# Designing a minibinder against a DUF1667 protein

An exposed beta strand poses a mixed chemical problem: its backbone offers hydrogen bonds, while the side chains around it may be oily, polar or charged. At this site on the DUF1667 domain-containing protein of Thomasclavelia ramosa, a threonine-rich strand lies among nonpolar helix residues and loops bearing lysine, arginine and tyrosine. A binder must compensate for the water it strips from any polar group there.

Target sequence: MNDMEVIKLTCINCPLGCALEVRYIDEEYVVTGNRCIRGKKYALAEISNPTRILTTTIRVKNSPYMLSVKSNGGIAKDKIFECIQILKEIEVQAPISMNEIIVANILDSGIDIVATKSIGGDELYG

Starting minibinder, 85 residues: SEEIVFAPPEPAEEVEPGNENIERFVRRMLRANGLSPDAKVTVTRVSENEYHVEVRIPRGIFDVFIDLEDGRVVFFVVFYDPRPR

A model of the two together, with the target as the first chain:
Amino acid sequence: MNDMEVIKLTCINCPLGCALEVRYIDEEYVVTGNRCIRGKKYALAEISNPTRILTTTIRVKNSPYMLSVKSNGGIAKDKIFECIQILKEIEVQAPISMNEIIVANILDSGIDIVATKSIGGDELYG
Amino acid sequence: SEEIVFAPPEPAEEVEPGNENIERFVRRMLRANGLSPDAKVTVTRVSENEYHVEVRIPRGIFDVFIDLEDGRVVFFVVFYDPRPR
């Protein structure tokens, strides 16, 4: 066995967080430590295209309330920090409907940031 | 839904700086979302007013970024893609 780089991951499908190891051997990725097929699939996906669901809040103009939002799909892990920096600077104006797109196709990801709650205009200027 | 969402506290939530205070705040949020008993929480202060909190639960890993401005919290939650059951 070659003394190649070992990538260590914790499987999120196991209650105790199975320790997974991934090695690149003979032009193939080899996964060990998994106790089920889902752990192997998880490790391979995490190596090739790690994605994350982003949830956060957005400032609302003239409101003591924040708007809860989420991504409507997995955002590439290496773009998450940039997404956060963009969202920190955004301010929206009521009214906002649940599922309304707040940011379309963020960072050319094909993923939208959508509202997970409604905020009515009459509640903000009362 | 099986989707886990960290709902922020009401506006004007105040948290004093410090890893212990940040951990207490995050654990309160976890309890509000039904996640507290099994969470492993690791707080790292990345700058004077910025924290990274890693939260490990059986179904996912969250990276929570917390900025304190005048003792107030702005945060983002990122969670690991949980594989379907």
């Amino acid at each position: 066995m070659n003394d190649m780089e070992v990538i260590k991951l914790t499987c999120i499908n196991c209650p105790l967080g199975c320790a997974l190891e991934v090695r690149y051997i003979d032009e193939e990725y080899v996964v060990t430590g998994n106790r089920c097929i889902r752990g192997k699939k998880y490790a391979l996906a995490e190596i090739s295209n790690p994605t994350r669901i982003l949830t956060t809040t957005i400032r609302v103009k003239n409101s003591p309330y924040m708007l809860s939002v989420k991504s409507n799909g997995g955002i590439a892990k290496d773009k998450i920090f940039e997404c956060i920096q963009i969202l920190k600077e955004i301010e929206v104006q009521a009214p906002i409907s649940m599922n309304e797109i707040i940011v379309a196709n963020i960072l050319d990801s094909g993923i939208d940031i959508v509202a997970t709650k409604s905020i009515g205009g009459d509640e903000l200027y009362g | 839904s099986e989707e886990i969402v960290f709902a922020p506290p009401e506006p004007a939530e105040e948290v004093e700086p410090g890893n212990e205070n940040i951990e207490r705040f995050v654990r309160r949020m976890l309890r509000a979302n039904g996640l507290s008993p099994d969470a492993k929480v690791t707080v790292t202060r990345v700058s004077e007013n910025e924290y990274h909190v890693e939260v490990r639960i059986p179904r996912g890993i969250f990276d929570v970024f917390i900025d304190l401005e005048d003792g107030r919290v702005v945060f983002f939650v990122v969670f690991y893609d949980p594989r379907p059951r």

Every outcome here is computed from predicted structures, and neither structures nor outcomes are measured. Each mutant makes one edit to the running best binder, which is initially the starting design.

Mutant 1. The edit is valine 78 to histidine, in the binder's fourth strand, where valine grazes target Ile53 and Leu54. The prediction is about unchanged. The binder shifts, and histidine only brushes target Arg52, Leu54 and Thr55, apparently trading one loose fit for another.

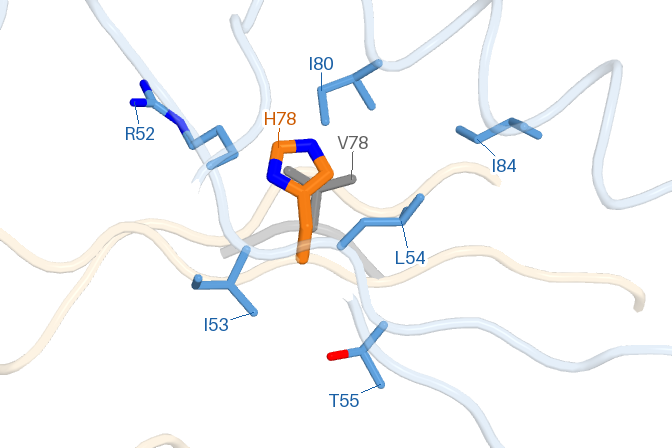
Valine 78 to histidine near target Arg52, Ile53, Leu54 and Thr55, with the old side chain gray, the new one orange and target residues blue. Throughout, dashed lines are the polar contacts of just the one model drawn; the discussion ignores those that don't recur across predictions.

Mutant 2. Arginine 85 to histidine alters the binder's last residue, which has no stable partner on the target. The mutant comes out level in the prediction. Although the pose moves, histidine finds no partner either, suggesting that this side chain contributes little.

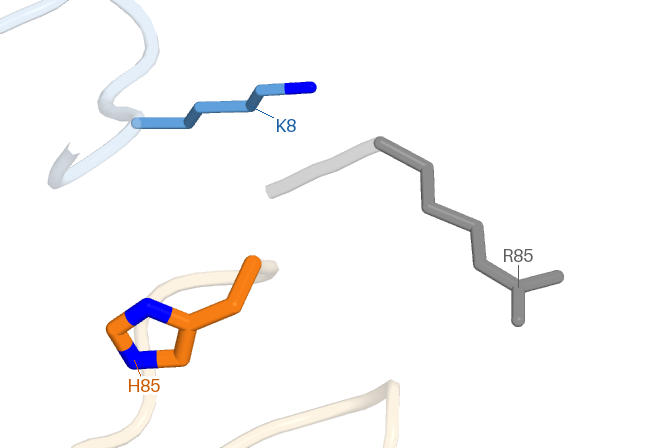
Arginine 85 to histidine near target Lys8, with the old binder overlaid on the new pose.

Mutant 3. Phenylalanine 76 to histidine changes a fourth-strand residue in light contact with target Thr55, Thr56 and Thr57. The predicted effect is negative. The binder can no longer be placed reliably, so contacts offer no explanation, though a more polar ring may support the strand less well.

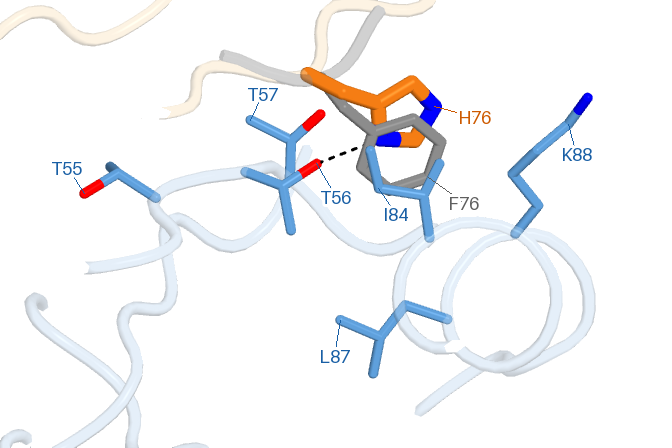
Phenylalanine 76 to histidine beside target Thr55, Thr56 and Thr57.

Mutant 4. Phenylalanine 76 to methionine replaces the same ring, which skims those three target threonines. This edit is computed to be neutral. Met76 makes a backbone hydrogen bond to target Thr56, and its flexible, nonpolar side chain seems an adequate substitute for the ring.

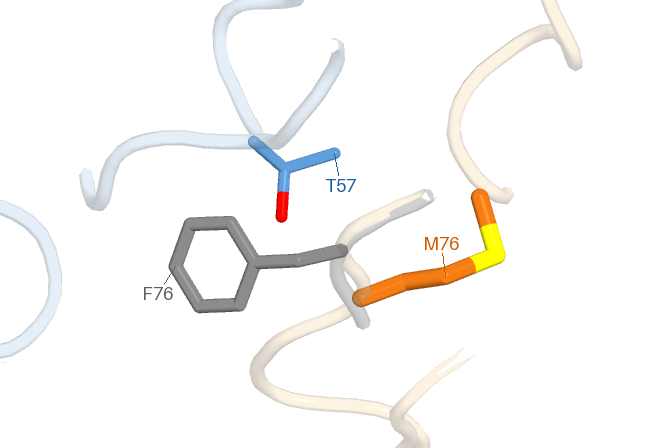
Phenylalanine 76 to methionine near target Thr57, with the old binder overlaid on the new pose.

Mutant 5. Glutamate 3 to aspartate shortens a loop residue that forms a salt bridge with target Lys70. The prediction hardly moves. Asp3 keeps the charge but has no lasting target contact, so the bridge appears dispensable in the starting design.

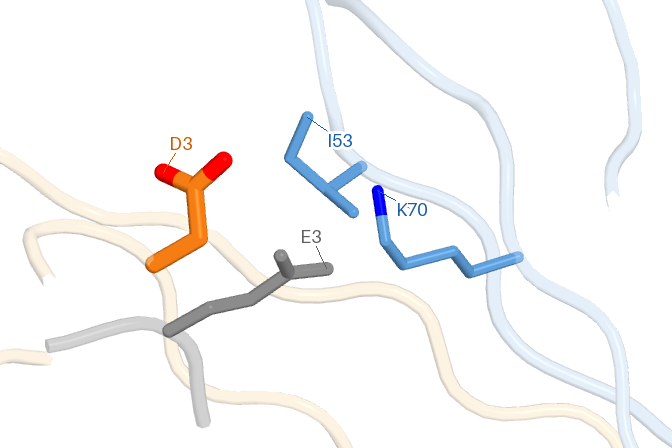
Glutamate 3 to aspartate, with target Ile53 and Lys70.

Mutant 6. Arginine 59 to tyrosine changes a binder loop residue that makes no consistent target contact. The predicted effect is neutral. Tyrosine makes none either, probably because the position lies too far from the target in this pose.

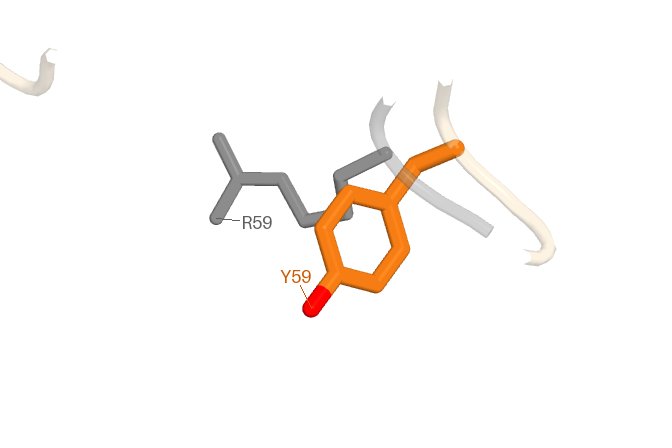
Arginine 59 to tyrosine, with the old binder overlaid on the new pose and no target residue close enough to draw.

Mutant 7. Valine 77 to arginine edits the fourth strand where it lightly meets target Leu54, Thr55 and Thr56. The mutant comes out behind in the prediction. No dependable pose emerges; a long, charged side chain is plausibly hard to accommodate near the target's nonpolar residues.

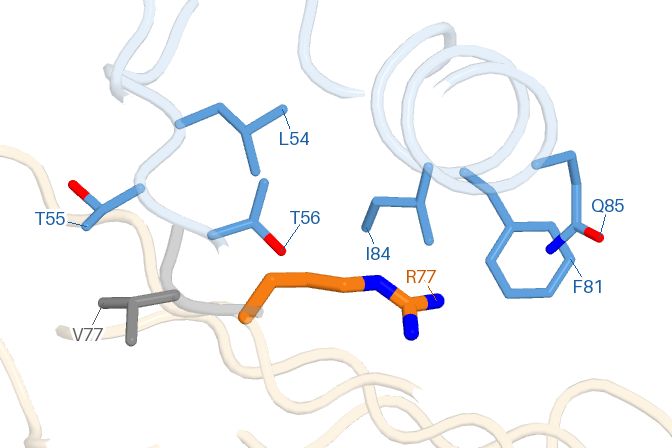
Valine 77 to arginine among target Leu54, Thr56, Phe81 and Ile84.

Mutant 8. Phenylalanine 75 to glutamine replaces a fourth-strand ring that just reaches target Thr56 and Thr57. The computed result is about even, leaving the starting design as the running best. In a shifted pose, Gln75 rests against target Lys88, while binder Tyr80 gains packing and a backbone hydrogen bond with target Ile53. These gains may offset the loss of the ring.

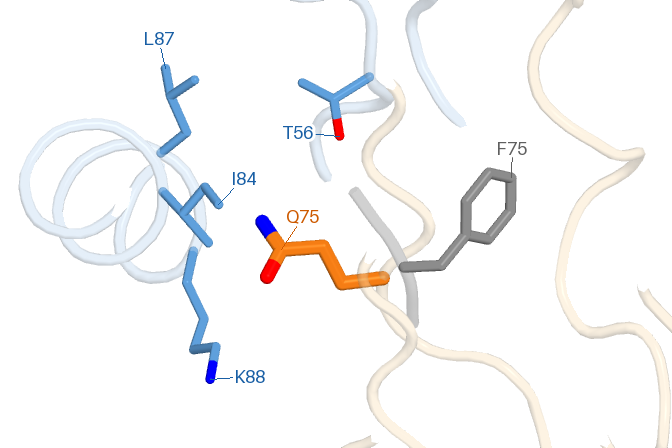
Phenylalanine 75 to glutamine, with target Thr56, Ile84, Leu87 and Lys88.

Mutant 9. Proline 11 to tyrosine changes a loop residue lying against target Tyr65. The edit is computed to be strongly favorable, and this mutant becomes the running best. Tyr11 keeps that partner, and binder Pro8 gains contact with target Thr56. New backbone hydrogen bonds join binder Glu10 to target Met66 and binder Tyr80 to target Ile53. Removing proline's constraint may let the loop settle against the target, while the aromatic ring offers Tyr65 a broader face.

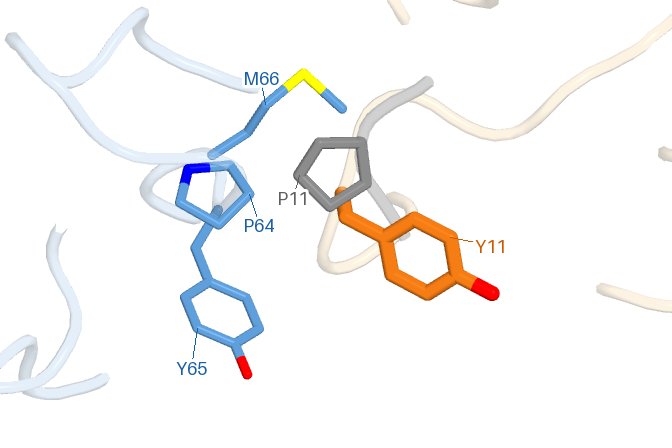
Proline 11 to tyrosine beside target Pro64, Tyr65 and Met66.

Mutant 10. With Tyr11 carried forward, phenylalanine 75 to aspartate replaces a ring that now sits against target Ile84 and Lys88. The predicted effect is strongly negative. The binder's placement becomes uncertain. Despite the nearby lysine, a short carboxylate probably cannot cover this nonpolar surface or repay the cost of shedding its water.

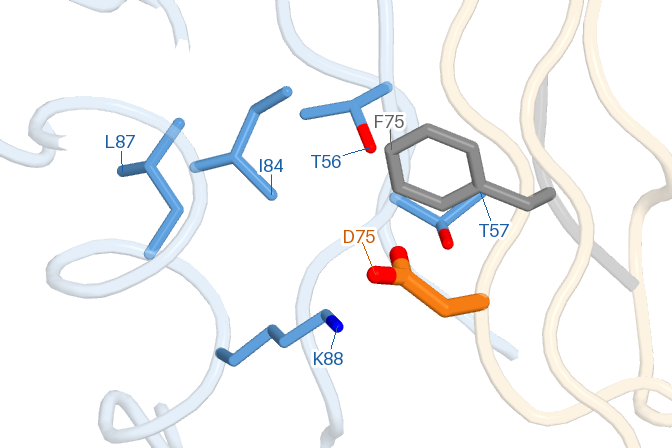
Phenylalanine 75 to aspartate facing target Ile84, Leu87 and Lys88.

Mutant 11. Phenylalanine 76 to histidine is tried on the new running best, where the residue's backbone hydrogen-bonds to target Thr56 and Thr57. It comes out far behind in the prediction. His76 retains only the Thr56 bond, and binder Glu3, Phe6 and Pro8 lose contacts with target Lys70, Thr55 and Ser68, respectively. A nonpolar side chain here may help position both the strand and the binder's opening loop.

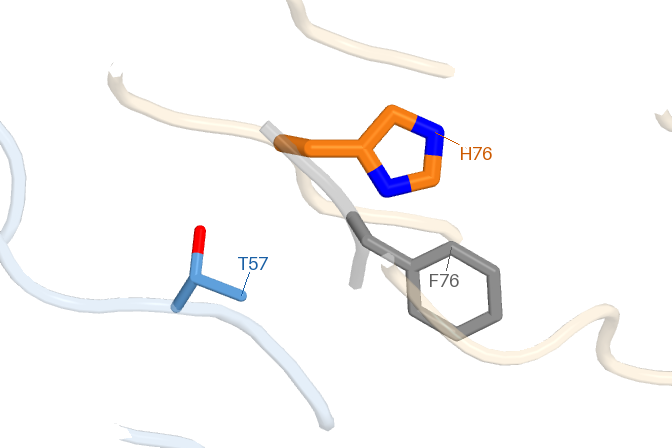
Phenylalanine 76 to histidine next to target Thr57.

Mutant 12. Valine 78 to glutamine changes a residue whose backbone now pairs with that of target Thr55. The prediction is essentially a tie. Gln78 keeps the bond and adds packing against Thr55; the binder's opening loop gains some contacts, while its Tyr80 lets go of target Ile53. As with histidine earlier, the tolerance suggests a position that works mainly through its backbone.

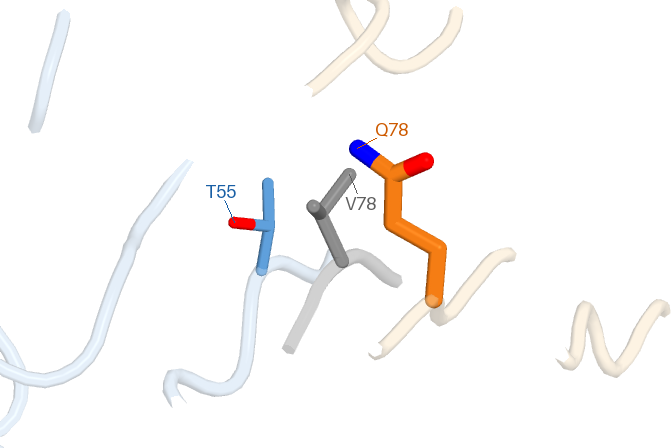
Valine 78 to glutamine beside target Thr55.

Mutant 13. Aspartate 81 to asparagine neutralizes a fourth-strand residue close to the like charge of target Glu46. The edit is computed to be strongly unfavorable. Asn81 lies against target Arg52, and binder Tyr80 and Pro82 lose their packing with target Ile53. Attraction to the positive Arg52 may matter more than repulsion from Glu46, so a charge is best judged against all its neighbors.

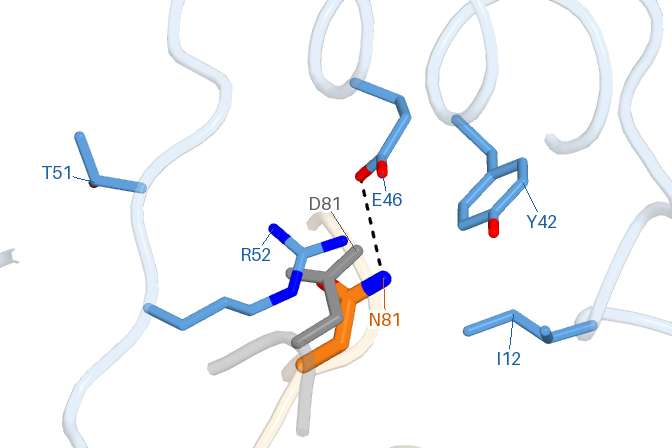
Aspartate 81 to asparagine among target Tyr42, Glu46 and Arg52.

Mutant 14. Glutamate 3 to isoleucine puts a branched hydrocarbon in place of the salt-bridge partner of target Lys70. The mutant falls far behind in the prediction. Ile3 has no stable target contact, and binder Phe6 and Tyr80 lose contacts too. Since aspartate loses the bridge without penalty in the starting design, the cause may be the missing charge or polarity, or a greater reliance on the bridge once Tyr11 is present.

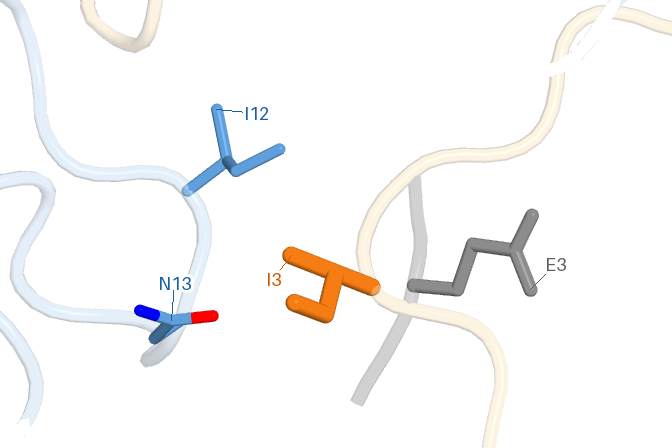
Glutamate 3 to isoleucine with target Ile12 and Asn13, the old binder overlaid on the new pose.

Mutant 15. Valine 77 to histidine replaces a side chain now nestled against target Leu54, Thr56 and Ile84. The predicted effect is negative. His77 hydrogen-bonds to the backbone of target Thr55 but loses Leu54, and binder Pro8 and Phe76 lose contacts with target Thr56. Together with the arginine result, this suggests a spot suited to a compact, nonpolar residue.

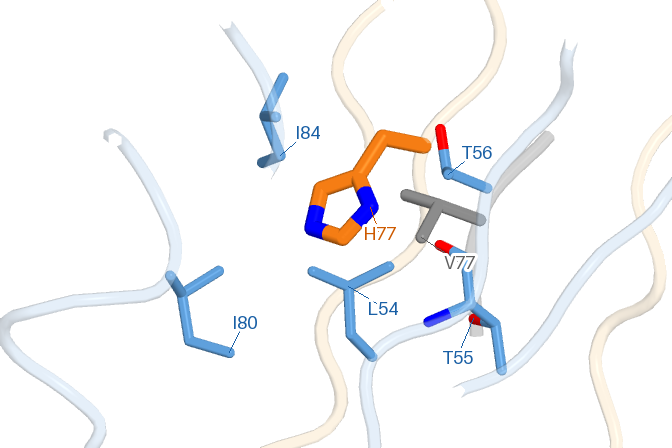
Valine 77 to histidine among target Leu54, Thr55, Thr56 and Ile84.

Mutant 16. Phenylalanine 75 to leucine puts a smaller nonpolar group where the ring meets target Ile84 and Lys88. This is computed to be unfavorable. Leu75 reaches only Lys88, and binder Val77 slips off target Leu54. Leucine apparently has suitable chemistry but too little reach.

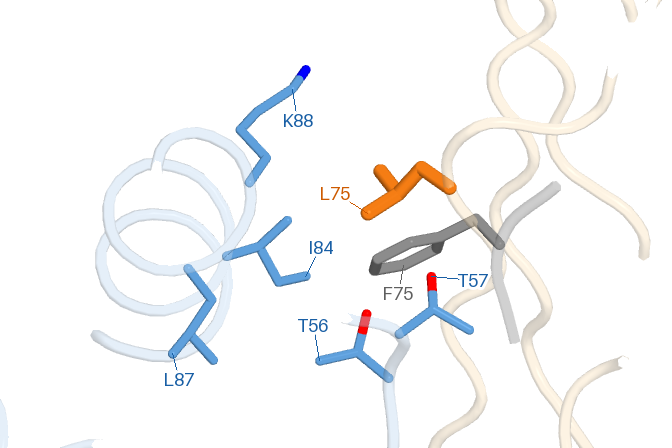
Phenylalanine 75 to leucine facing target Ile84, Leu87 and Lys88.

Mutant 17. Phenylalanine 75 to tryptophan enlarges the ring that contacts target Ile84 and Lys88. In the prediction, the mutant comes out far behind. Trp75 touches target Thr56, Leu87 and Lys88 but leaves Ile84, while binder Phe76 loses its bond to target Thr56 and binder Val77 its contact with target Leu54. The extra bulk probably pushes the strand out of place.

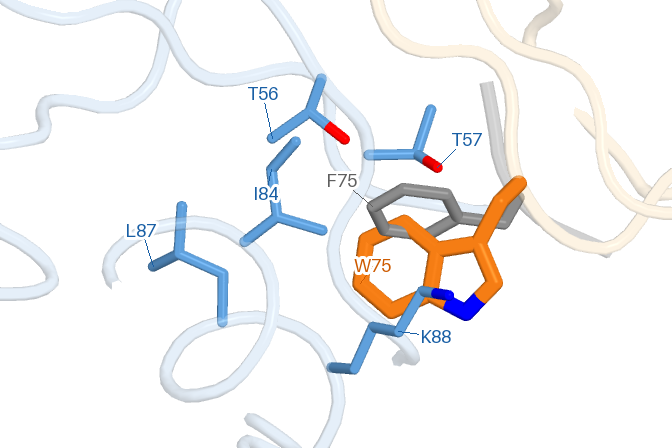
Phenylalanine 75 to tryptophan, with target Thr56, Ile84, Leu87 and Lys88.

Mutant 18. Tyrosine 80 to phenylalanine removes the hydroxyl from a fourth-strand residue that meets target Ile53 through both packing and a backbone hydrogen bond. The predicted effect is positive, and the edit joins Tyr11 in the running best. Phe80 instead rests on target Ile12 and makes a backbone hydrogen bond to target Arg52, while binder Ala12 gains backbone pairing with target Pro64. A wholly nonpolar ring may suit the isoleucine better. The bond from binder Phe6 to target Thr55 disappears here, as in several unfavorable mutants, so its loss alone is unlikely to explain them.

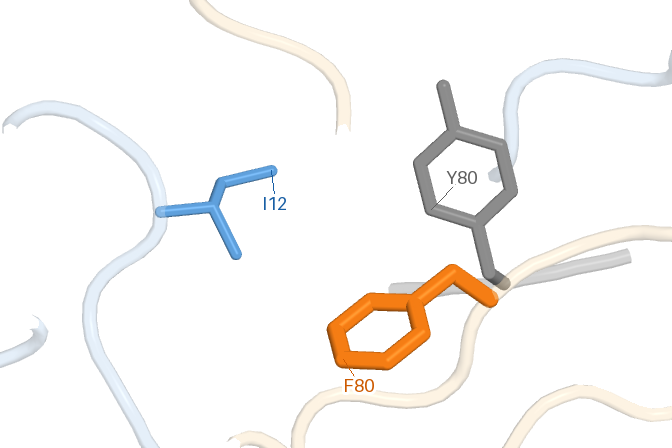
Tyrosine 80 to phenylalanine near target Ile12, with the old binder overlaid on the new pose.

Mutant 19. Glutamate 10 to serine changes a loop residue with a backbone bond to target Met66 and a salt bridge to target Lys117. The edit is computed to be neutral and is not kept. Ser10 loses the bridge but preserves the backbone bond, which seems the more important contact.

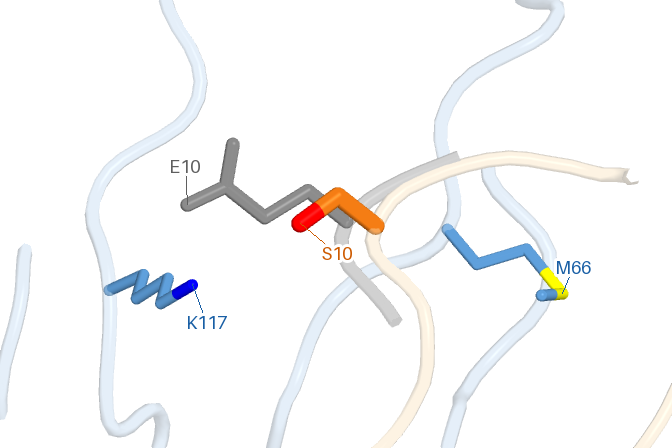
Glutamate 10 to serine, with target Met66 and Lys117.

The overall best is mutant 18, which combines proline 11 to tyrosine with tyrosine 80 to phenylalanine. It comes out far ahead of the starting design in the prediction, with a confidently modelled interface.

Final sequence: SEEIVFAPPEYAEEVEPGNENIERFVRRMLRANGLSPDAKVTVTRVSENEYHVEVRIPRGIFDVFIDLEDGRVVFFVVFFDPRPR

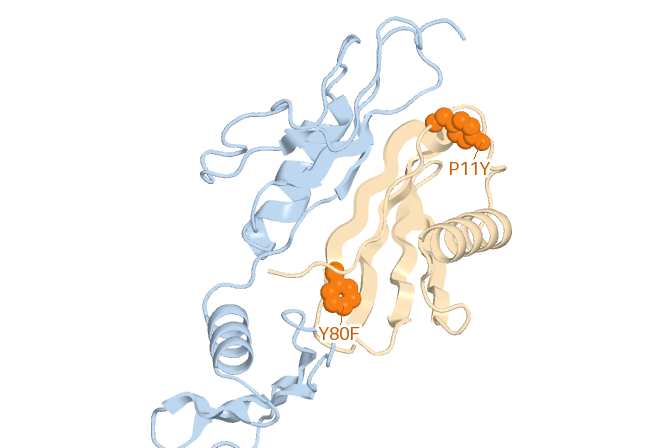
The whole final complex, with the target pale blue, the binder pale orange and the side chains that differ from the start as orange spheres.

The predictions favor a binder that pairs a strand with the target's strand and covers the adjoining nonpolar surface. Binder Phe76 and Val78 bond to the backbones of target Thr57 and Thr55, while binder Phe75, Val77 and the unedited Phe79 cover target Leu54 and the helix face of Ile80, Ile84, Leu87 and Lys88. On either side, the predictions favor tyrosine at binder position 11, against target Tyr65 with backbone bonds flanking it, and phenylalanine at 80, against target Ile12.

Along the binder strand, they favor phenylalanine at 75, a nonpolar residue at 76 and compact valine at 77; elsewhere, they favor keeping acidic residues at 3 and 81. Positions 10, 59, 78 and 85 tolerate the edits tried. The choices predicted to be worth avoiding are histidine at 76, large polar residues at 77, removal of the charge at 3 or 81 and, once the ring at 75 is seated on the target helix, a smaller, larger or charged replacement for it.